Student: What are we starting from?

Tutor: A nanobody and its target, a YopX domain-containing protein from Paenibacillaceae. All structures and binding effects here are computed, so they may be mistaken.

Student: Here are the sequences, each numbered sequentially, without an antibody scheme.

Target: MRKIILKAVDEFDKKLYSVSAIDFKKNKISVQFKGNLENVYEFEDICIIQSTEMIDNNGNEVYESDLLSDGVKTFCINYNKSKGLYCGTEVNSVEEESLEVLLRRRFIVVGNFYTEKAR

Starting nanobody: QVQLVESGGGLVQAGGSLRLSCAASGSRRRFGYRGWYRQAPGKQREVVATSVGGGLIDYADSVKGRFTISRDNDKNTVDLQMNNLKPEDTADYYCRASKLTFLAELEDYWGQGTQVTVSS

Here is the predicted structure of the unmutated complex.
């Protein structure tokens, strides 16, 4: 059975949190903060990120919004609807490449598009 | 709708300084990328300075050491401090911001630009 694994980034501290609930009726997202404590956010105040279920050469799981780099170029992982696959878009240009090719070229996770912490 | 508005351009003598500012409206948060680009007459638009995530800042070689990009999260702005300006810095300067939709699709936004003229 495929699990739904969602993370969220808090705009204030820019850390990744596990999503515990999504309330589509009230447009609210609950995240696990500390132990059994949770924070509740409006949709517009937090970013939801899904796993791509792919792994870089360092063993890092790749998520939507991750930054992948080979030391020269850095790509933001995004979904390309027209191709039906995850791609990276180079942050300083319009260059696009599939996530699979980036991983074969040994790109690794170096950060996240929204968080301050490098991974 | 998201709008990016640049300000702070103008005429300055070589060696002078200007501070450009880009304010975003219609989306107060969730831009992972902020950048400054410039385009001189007859040339292609080029990247000047970028900020992605919280700590990945990059500069074009021609401006490194003279220009500084910074964010102000409370004002939803990104600024470019330009020091020791040279005539070759004369260009239209454009602000760029990018975010991901809920479906992880990239959205790019561009400002209309502000003119910087550096006289010799």
């Amino acid at each position: 059975m495929r699990k739904i694994i969602l993370k969220a980034v808090d705009e204030f501290d820019k850390k990744l949190y596990s999503v515990s609930a999504i309330d589509f009726k009230k447009n609210k997202i609950s995240v696990q903060f500390k132990g059994n404590l949770e924070n509740v956010y409006e949709f517009e105040d937090i970013c939801i990120i899904q796993s791509t279920e792919m792994i870089d050469n360092n063993g890092n799981e790749v998520y939507e919004s991750d930054l992948l780099s080979d030391g020269v170029k850095t790509f933001c992982i995004n979904y390309n609807k027209s191709k039906g696959l995850y791609c990276g878009t180079e942050v300083n240009s319009v260059e696009e490449e599939s996530l699979e090719v980036l991983l074969r070229r040994r790109f690794i996770v170096v950060g996240n598009f929204y968080t301050e912490k490098a991974r | 709708q998201v709008q990016l508005v640049e300000s702070g351009g103008g005429l300055v003598q070589a060696g002078g300084s200007l501070r450009l500012s880009c304010a975003a409206s219609g989306s107060r948060r969730r831009f992972g990328y902020r950048g400054w680009y410039r385009q001189a007459p007859g040339k292609q638009r080029e990247v000047v300075a970028t900020s992605v995530g919280g700590g990945l800042i990059d500069y074009a070689d021609s401006v490194k050491g003279r220009f500084t990009i910074s964010r102000d999260n409370d004002k939803n702005t990104v600024d470019l401090q330009m020091n020791n300006l040279k005539p070759e810095d004369t260009a239209d300067y454009y602000c760029r911001a990018s975010k991901l939709t809920f479906l992880a699709e990239l959205e790019d936004y561009w400002g209309q630009g502000t003119q910087v003229t550096v006289s010799s």

How does the binder sit?

Tutor: All three binding loops reach the target. In CDR1, R29 meets target E11, and Y33 rests on target V91 and F113. In CDR2, V52 covers those two and target L67, while G53 makes a backbone hydrogen bond with F113. CDR3 stretches across target I48, Y79, N78 and T89.

Student: Each round mutates the working design, our best so far. Is the Y33E and L106I variant worth pursuing for binding?

Tutor: No, it is predicted to bind far worse, with no reliable pose. Y33 covers target V91 and F113, and L106 lies against N78 and T89. Putting a charge on the greasy V91 and F113 patch may be costly.

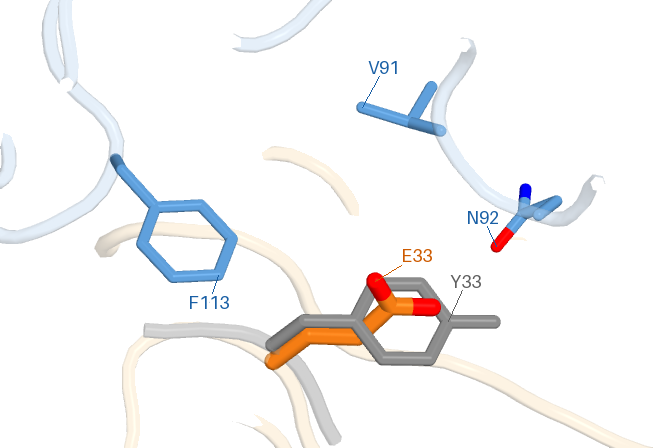
Y33E near target V91, N92 and F113, with the old side chain gray, the new one orange and target residues blue. Dashes in these pictures mark polar contacts in a single prediction; some don't hold up in repeat predictions, and the text doesn't count them.

Student: Which way do G54D and L106I shift affinity?

Tutor: Neither; predicted affinity is about unchanged, so we keep the starting design. D54 gains a salt bridge to target K14 and I106 trades T89 for C76, but binder A104 loses its backbone bond to Y79. L106I seems tolerable, which points to Y33E as the earlier problem.

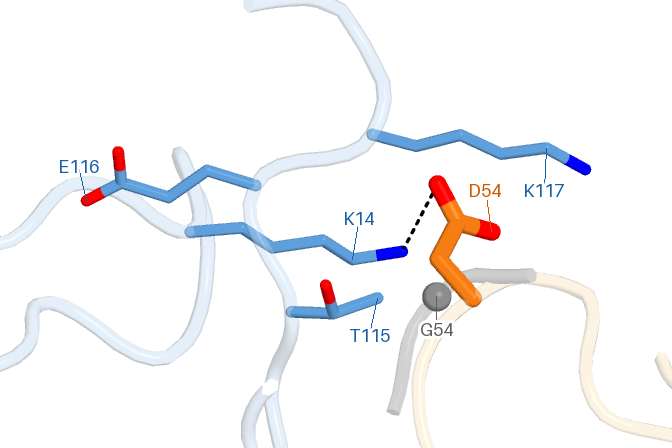
G54D with target K14, T115 and E116.

Student: Do R29I and L103K weaken or strengthen binding?

Tutor: They weaken predicted binding greatly, leaving the pose uncertain. Isoleucine removes a positive charge beside target E11, while lysine adds one where L103 grazes Y79. Either could be responsible.

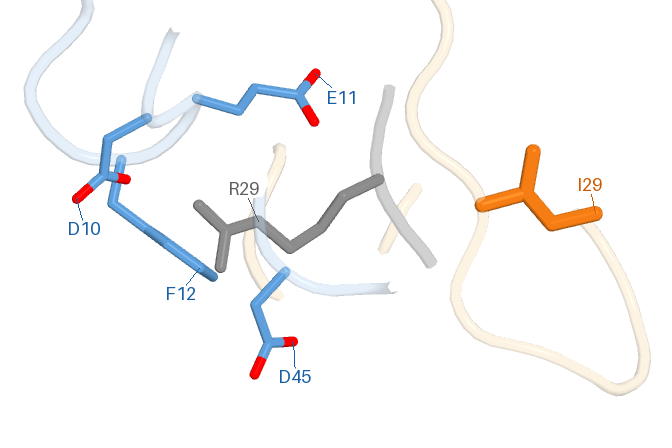
R29I with target E11, F12 and D45.

Student: Is Y33V with A104G worth pursuing?

Tutor: No, expected binding is much worse, and no dependable pose emerges. Valine has less reach toward target V91 and F113. Glycine removes the methyl against E64 and may loosen the backbone that bonds to Y79.

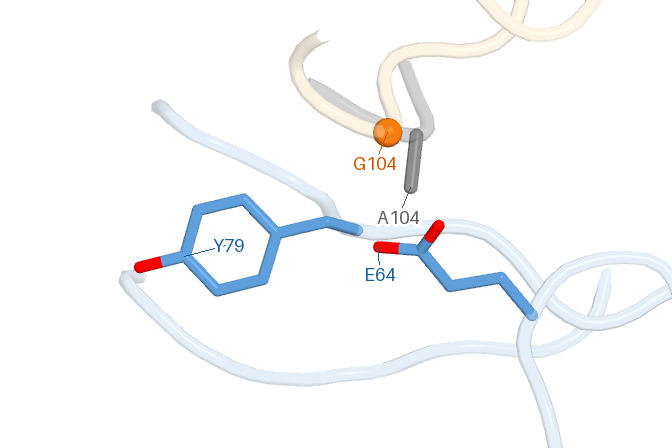
A104G with target E64 and Y79.

Student: Where does affinity go with G32S and E105L?

Tutor: Sharply downward in the prediction, without a trustworthy pose. G32 skims target F113 and Y114, perhaps leaving little room for serine. Leucine removes the negative charge that E105 holds beside target K81.

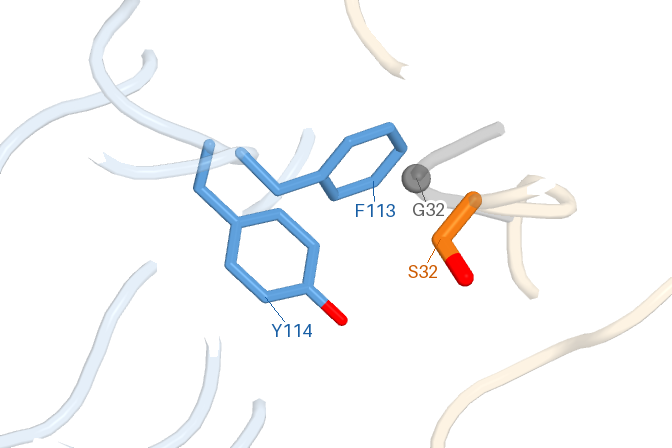
G32S with target F113 and Y114.

Student: Do F31Y and L56V weaken or strengthen binding?

Tutor: They weaken modelled binding severely, and the placement becomes unclear. F31 only brushes target Y114, and L56 leans on L67. Those modest contacts don't explain such a large drop.

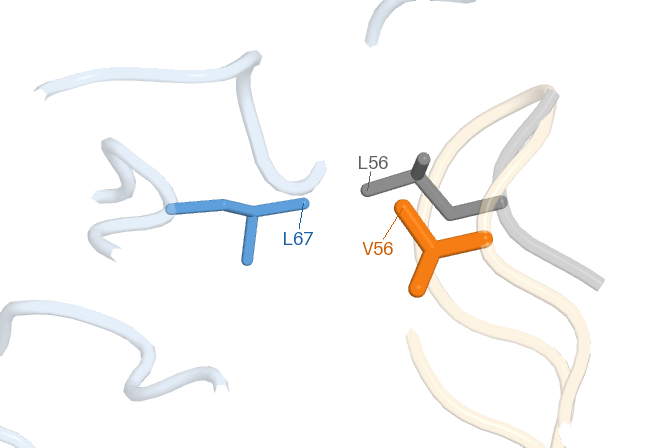
L56V with target L67.

Student: Is R30G with V52I worth pursuing?

Tutor: Yes, it is predicted to bind better and becomes the working design. R30 hardly reaches the target, whereas G30 makes a backbone hydrogen bond to E11. I52 keeps valine's partners, L67, V91 and F113, with an extra carbon. Binder R28 also gains a salt bridge to target E44, though T50 loses its bond to N92. Glycine may let CDR1 settle closer, but the two mutations share the credit.

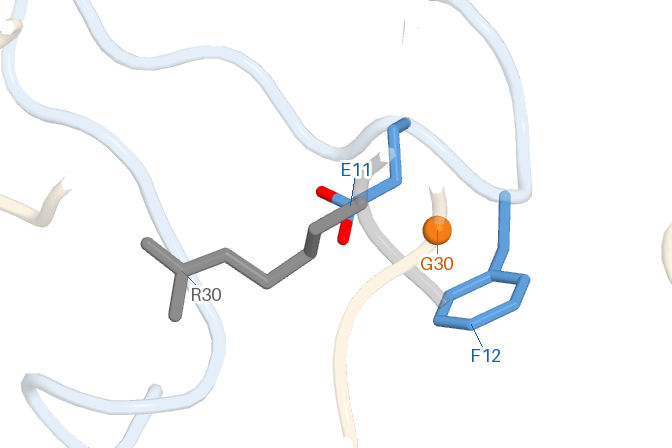
R30G near target E11 and F12, with the old binder laid onto the new pose.

Student: Which way do T101M and E105D move affinity?

Tutor: Downward; it likely drops a long way, and the pose is unresolved. Methionine adds bulk where T101 grazes target C47. Aspartate keeps the charge of E105 but may fall short of target K81.

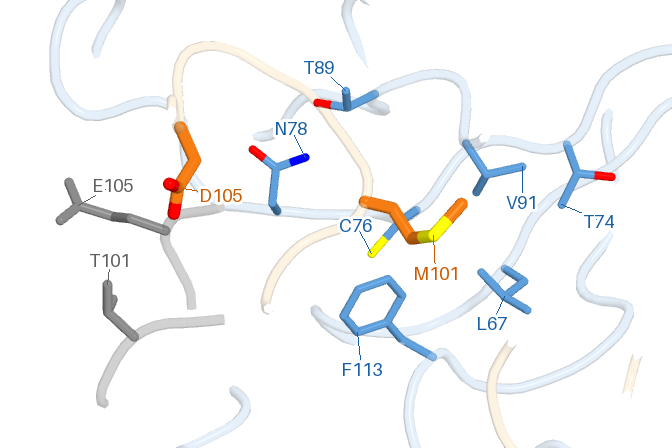
T101M and E105D laid onto the earlier pose, with target residues including C76, N78 and T89.

Student: Do F102Y and L103W weaken or strengthen binding?

Tutor: They weaken it, by prediction. F102 nestles against target F43, I46 and I48 and makes a backbone bond with I48, but Y102 holds no lasting contact. W103 only brushes Y79, and binder L100 loses C47 and C76. The larger side chains may displace CDR3.

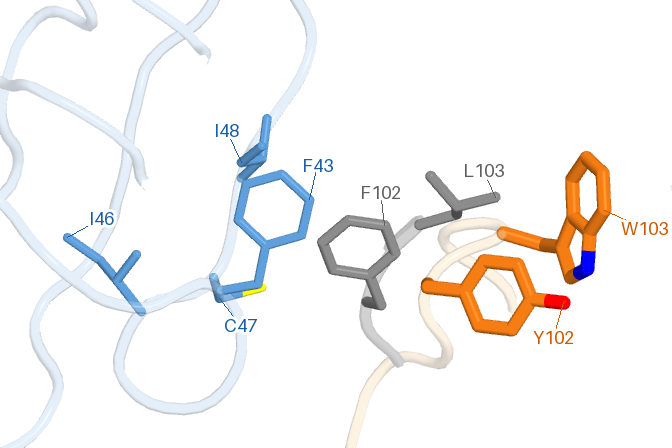
F102Y and L103W with target F43, I46, C47 and I48.

Student: Is the S98Q and K99R variant worth pursuing?

Tutor: Yes, predicted binding is far better, and both carry forward. Q98 reaches target F113, which serine only grazes, while R99 stays as marginal as lysine. Binder Y33 and T50 now rest against N92, and T50 regains its hydrogen bond there, although G30 loses its bond to E11. Glutamine's length plausibly helps, but it isn't tested alone.

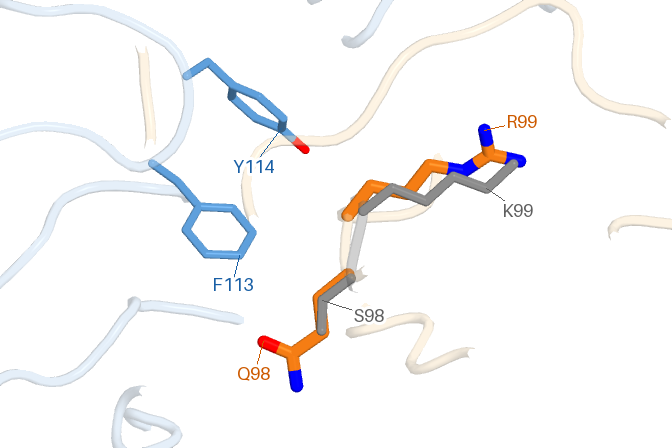
S98Q and K99R with target F113 and Y114.

Student: How do G32V and I52D shift affinity?

Tutor: Steeply downward in the model, with no convincing pose. Aspartate puts a charge where I52 covers hydrophobic target L67, V91 and F113, and burying an unpaired charge is usually expensive. Valine may also crowd position 32.

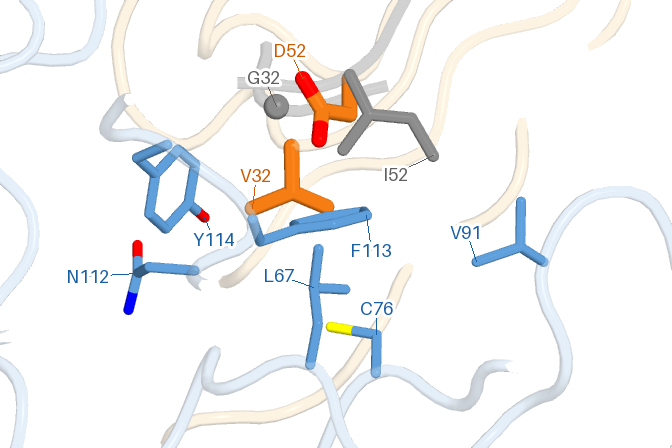
G32V and I52D laid onto the earlier pose, with target L67, V91, F113 and Y114.

Student: Do R29N and G30I weaken or strengthen binding?

Tutor: They are expected to weaken it. R29 forms a salt bridge with target E11 and touches E44 and D45, whereas N29 merely skims E44. I30 gains contact with E11, but binder N73 and N76 lose F12. This acidic patch seems to suit a long, positive side chain.

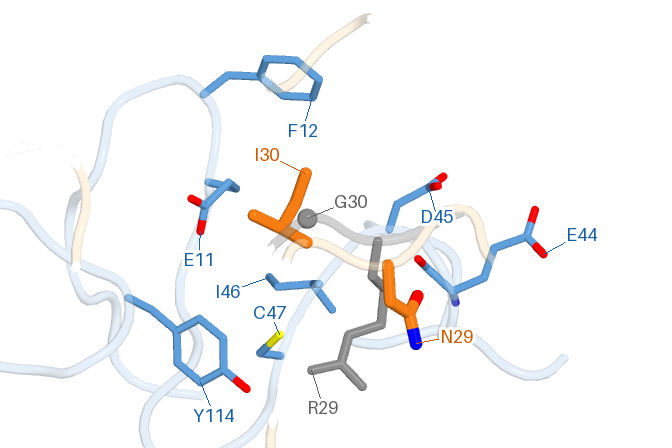
R29N and G30I with target E11, F12, E44 and D45.

Student: Is F102H with L106M worth pursuing?

Tutor: Yes, modelled binding is better, so this becomes the working design. F102 rests on target I48, while H102 hydrogen-bonds to the backbone of F43, I46 and I48 and touches C47. Histidine offers polar atoms in a more compact ring than tyrosine's. Flexible M106 keeps N78 and T89 and adds C76 and F113, and G30 regains its bond to E11. Either mutation could be contributing.

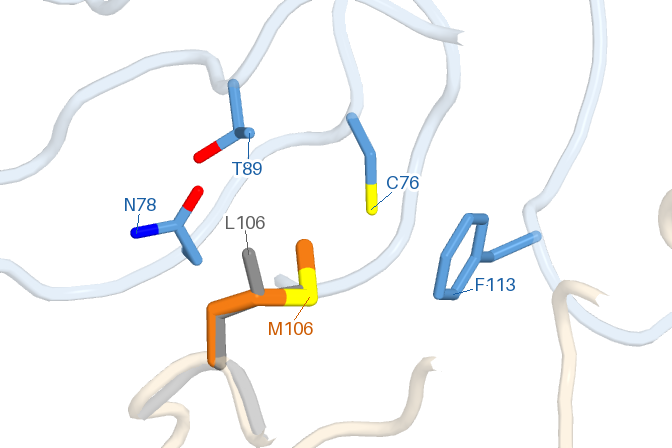
L106M with target C76, N78, T89 and F113.

Student: Which way do the reversions G30R and M106L move affinity?

Tutor: Downward; it likely drops a lot. R30 bonds to the backbone of target E11 and Y114, but its neighbour R29 loses the E11 salt bridge and contact with D45. L106 keeps only T89. One residue's new contacts can apparently come at another's expense.

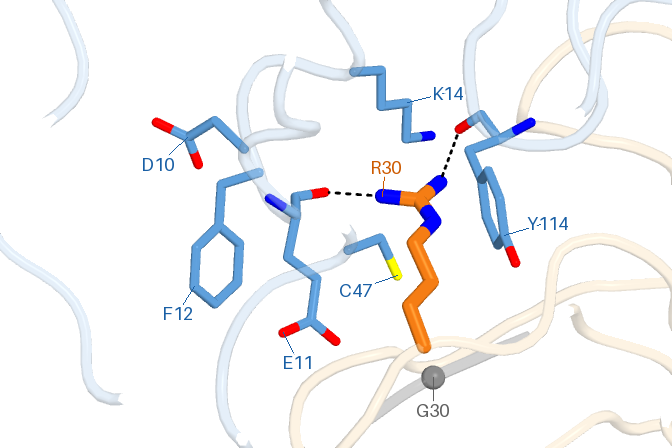
G30R with target E11, F12, K14 and Y114.

Student: Do G30S and Y33F weaken or strengthen binding?

Tutor: They weaken predicted binding greatly. S30 bonds to target K14 instead of E11, and R29 loses D45 and C47. F33 keeps F113 but lacks the hydroxyl for tyrosine's bond to N92, and T50 loses its N92 bond too. Tyrosine's ring and hydroxyl may both matter.

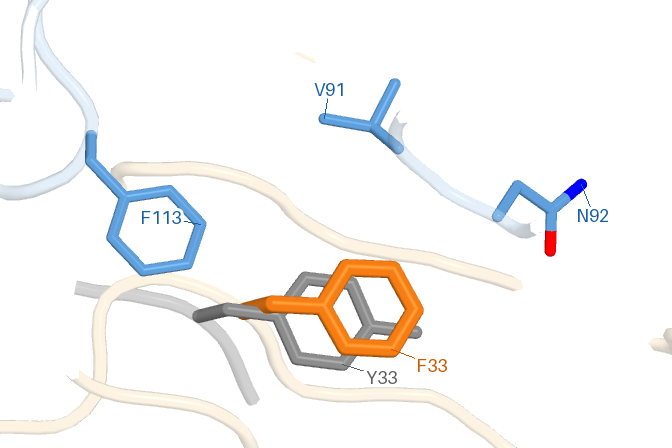
Y33F with target V91, N92 and F113.

Student: Is R28W with G53R worth pursuing?

Tutor: No, it is computed to bind far worse, with no reliable placement. Tryptophan cannot replace the salt bridge from R28 to target D45. G53 lies backbone to backbone with F113, where arginine probably struggles to fit.

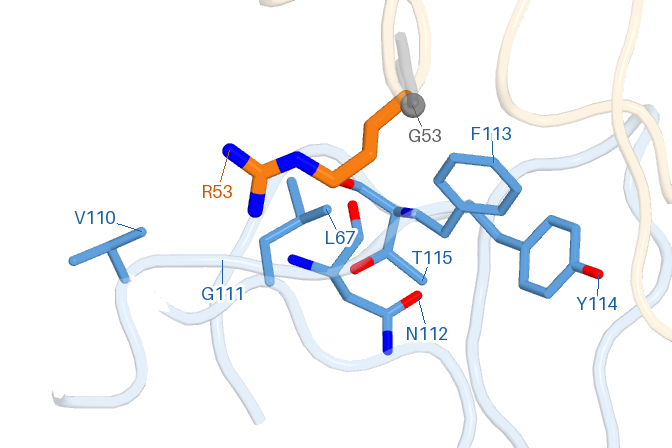
G53R laid onto the earlier pose, with target L67, N112, F113 and Y114.

Student: Where do F31D and G54Y take affinity?

Tutor: Far downward, by prediction. Y54 gains contact with target K14 and E116, and D31 grazes Y114 much as phenylalanine does. However, R29 loses D45 and C47, and T50 loses its N92 bond. A negative charge near the target's acidic patch may unsettle CDR1, though tyrosine's bulk could also matter.

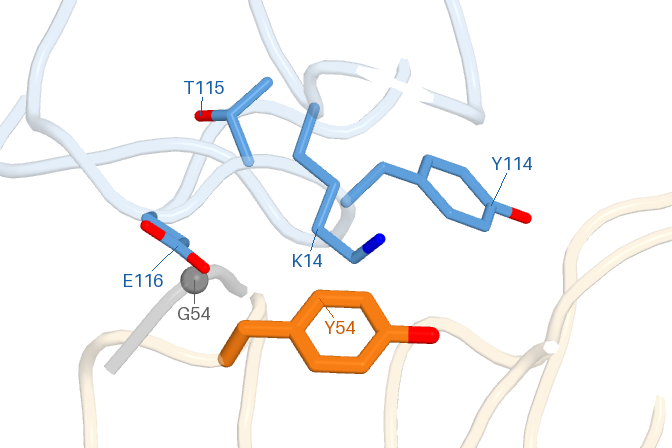
G54Y with target K14, Y114, T115 and E116.

Student: Do G32D and L56F weaken or strengthen binding?

Tutor: They weaken expected binding a great deal. D32 gains a salt bridge to target K14 and presses on F113 and Y114, while F56 meets L67 more fully than leucine. But R28 loses its D45 salt bridge and R29 loses E11 and D45, which seems to outweigh those gains.

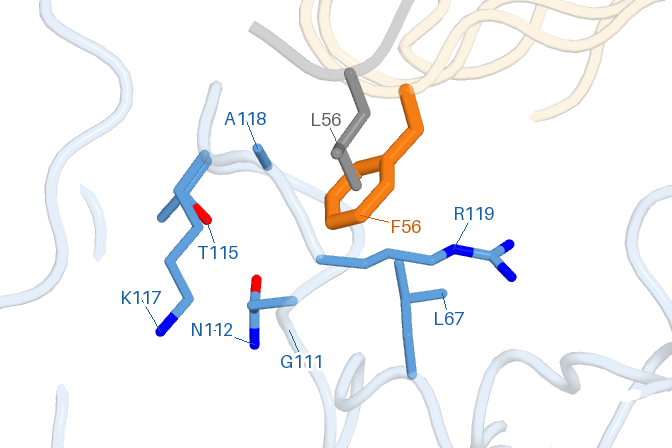
L56F with target L67, N112 and T115.

Student: Is G55F with A104I worth pursuing?

Tutor: No, predicted binding is far worse and the pose is uncertain. G55 scarcely reaches target E116, but phenylalanine could strain that turn. Branched isoleucine may crowd the spot where A104 touches E64 and bonds to Y79.

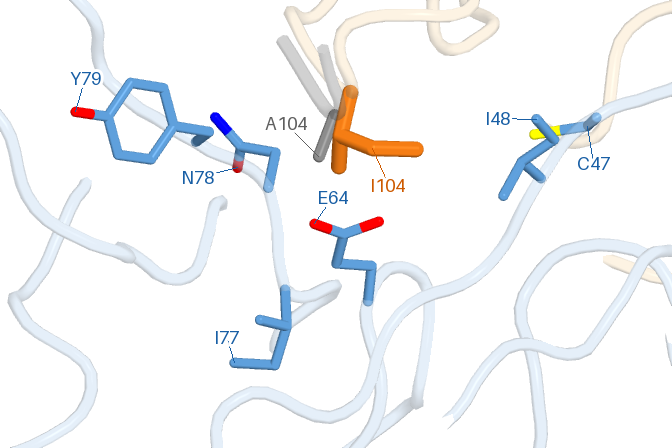
A104I with target E64, N78 and Y79.

Student: Which design comes out best overall?

Tutor: The one carrying R30G, V52I, S98Q, K99R, F102H and L106M. It is predicted to bind far better than the start, with a confidently modelled interface.

Final nanobody: QVQLVESGGGLVQAGGSLRLSCAASGSRRGFGYRGWYRQAPGKQREVVATSIGGGLIDYADSVKGRFTISRDNDKNTVDLQMNNLKPEDTADYYCRAQRLTHLAEMEDYWGQGTQVTVSS

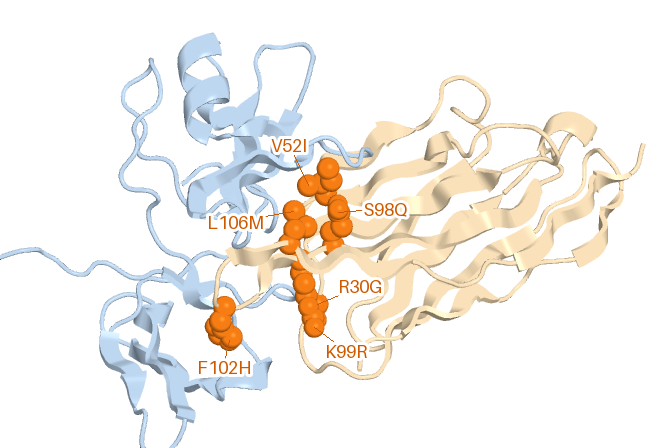
The whole final complex, with the target pale blue, the binder pale orange and side chains that differ from the start as orange spheres.

Student: So what does this target want from a binder?

Tutor: The mutations come in pairs, so single-position preferences are inferences. The predictions favor arginines at binder positions 28 and 29, facing target E11, E44 and D45, with glycine at 30. Around target F113, they favor hydrophobic I52, the longer Q98 and flexible M106, plus Y33 and T50 bonding to N92. Along CDR3, they favor a compact polar ring at 102 for the target backbone at F43, I46 and I48, alanine at 104 beside Y79, and glutamate at 105 beside K81.

They disfavor negative charge against V91 and F113, side chains in place of binder G32 or G53, extra bulk at 102 to 104, and new contacts that pull the CDR1 arginines off the acidic patch.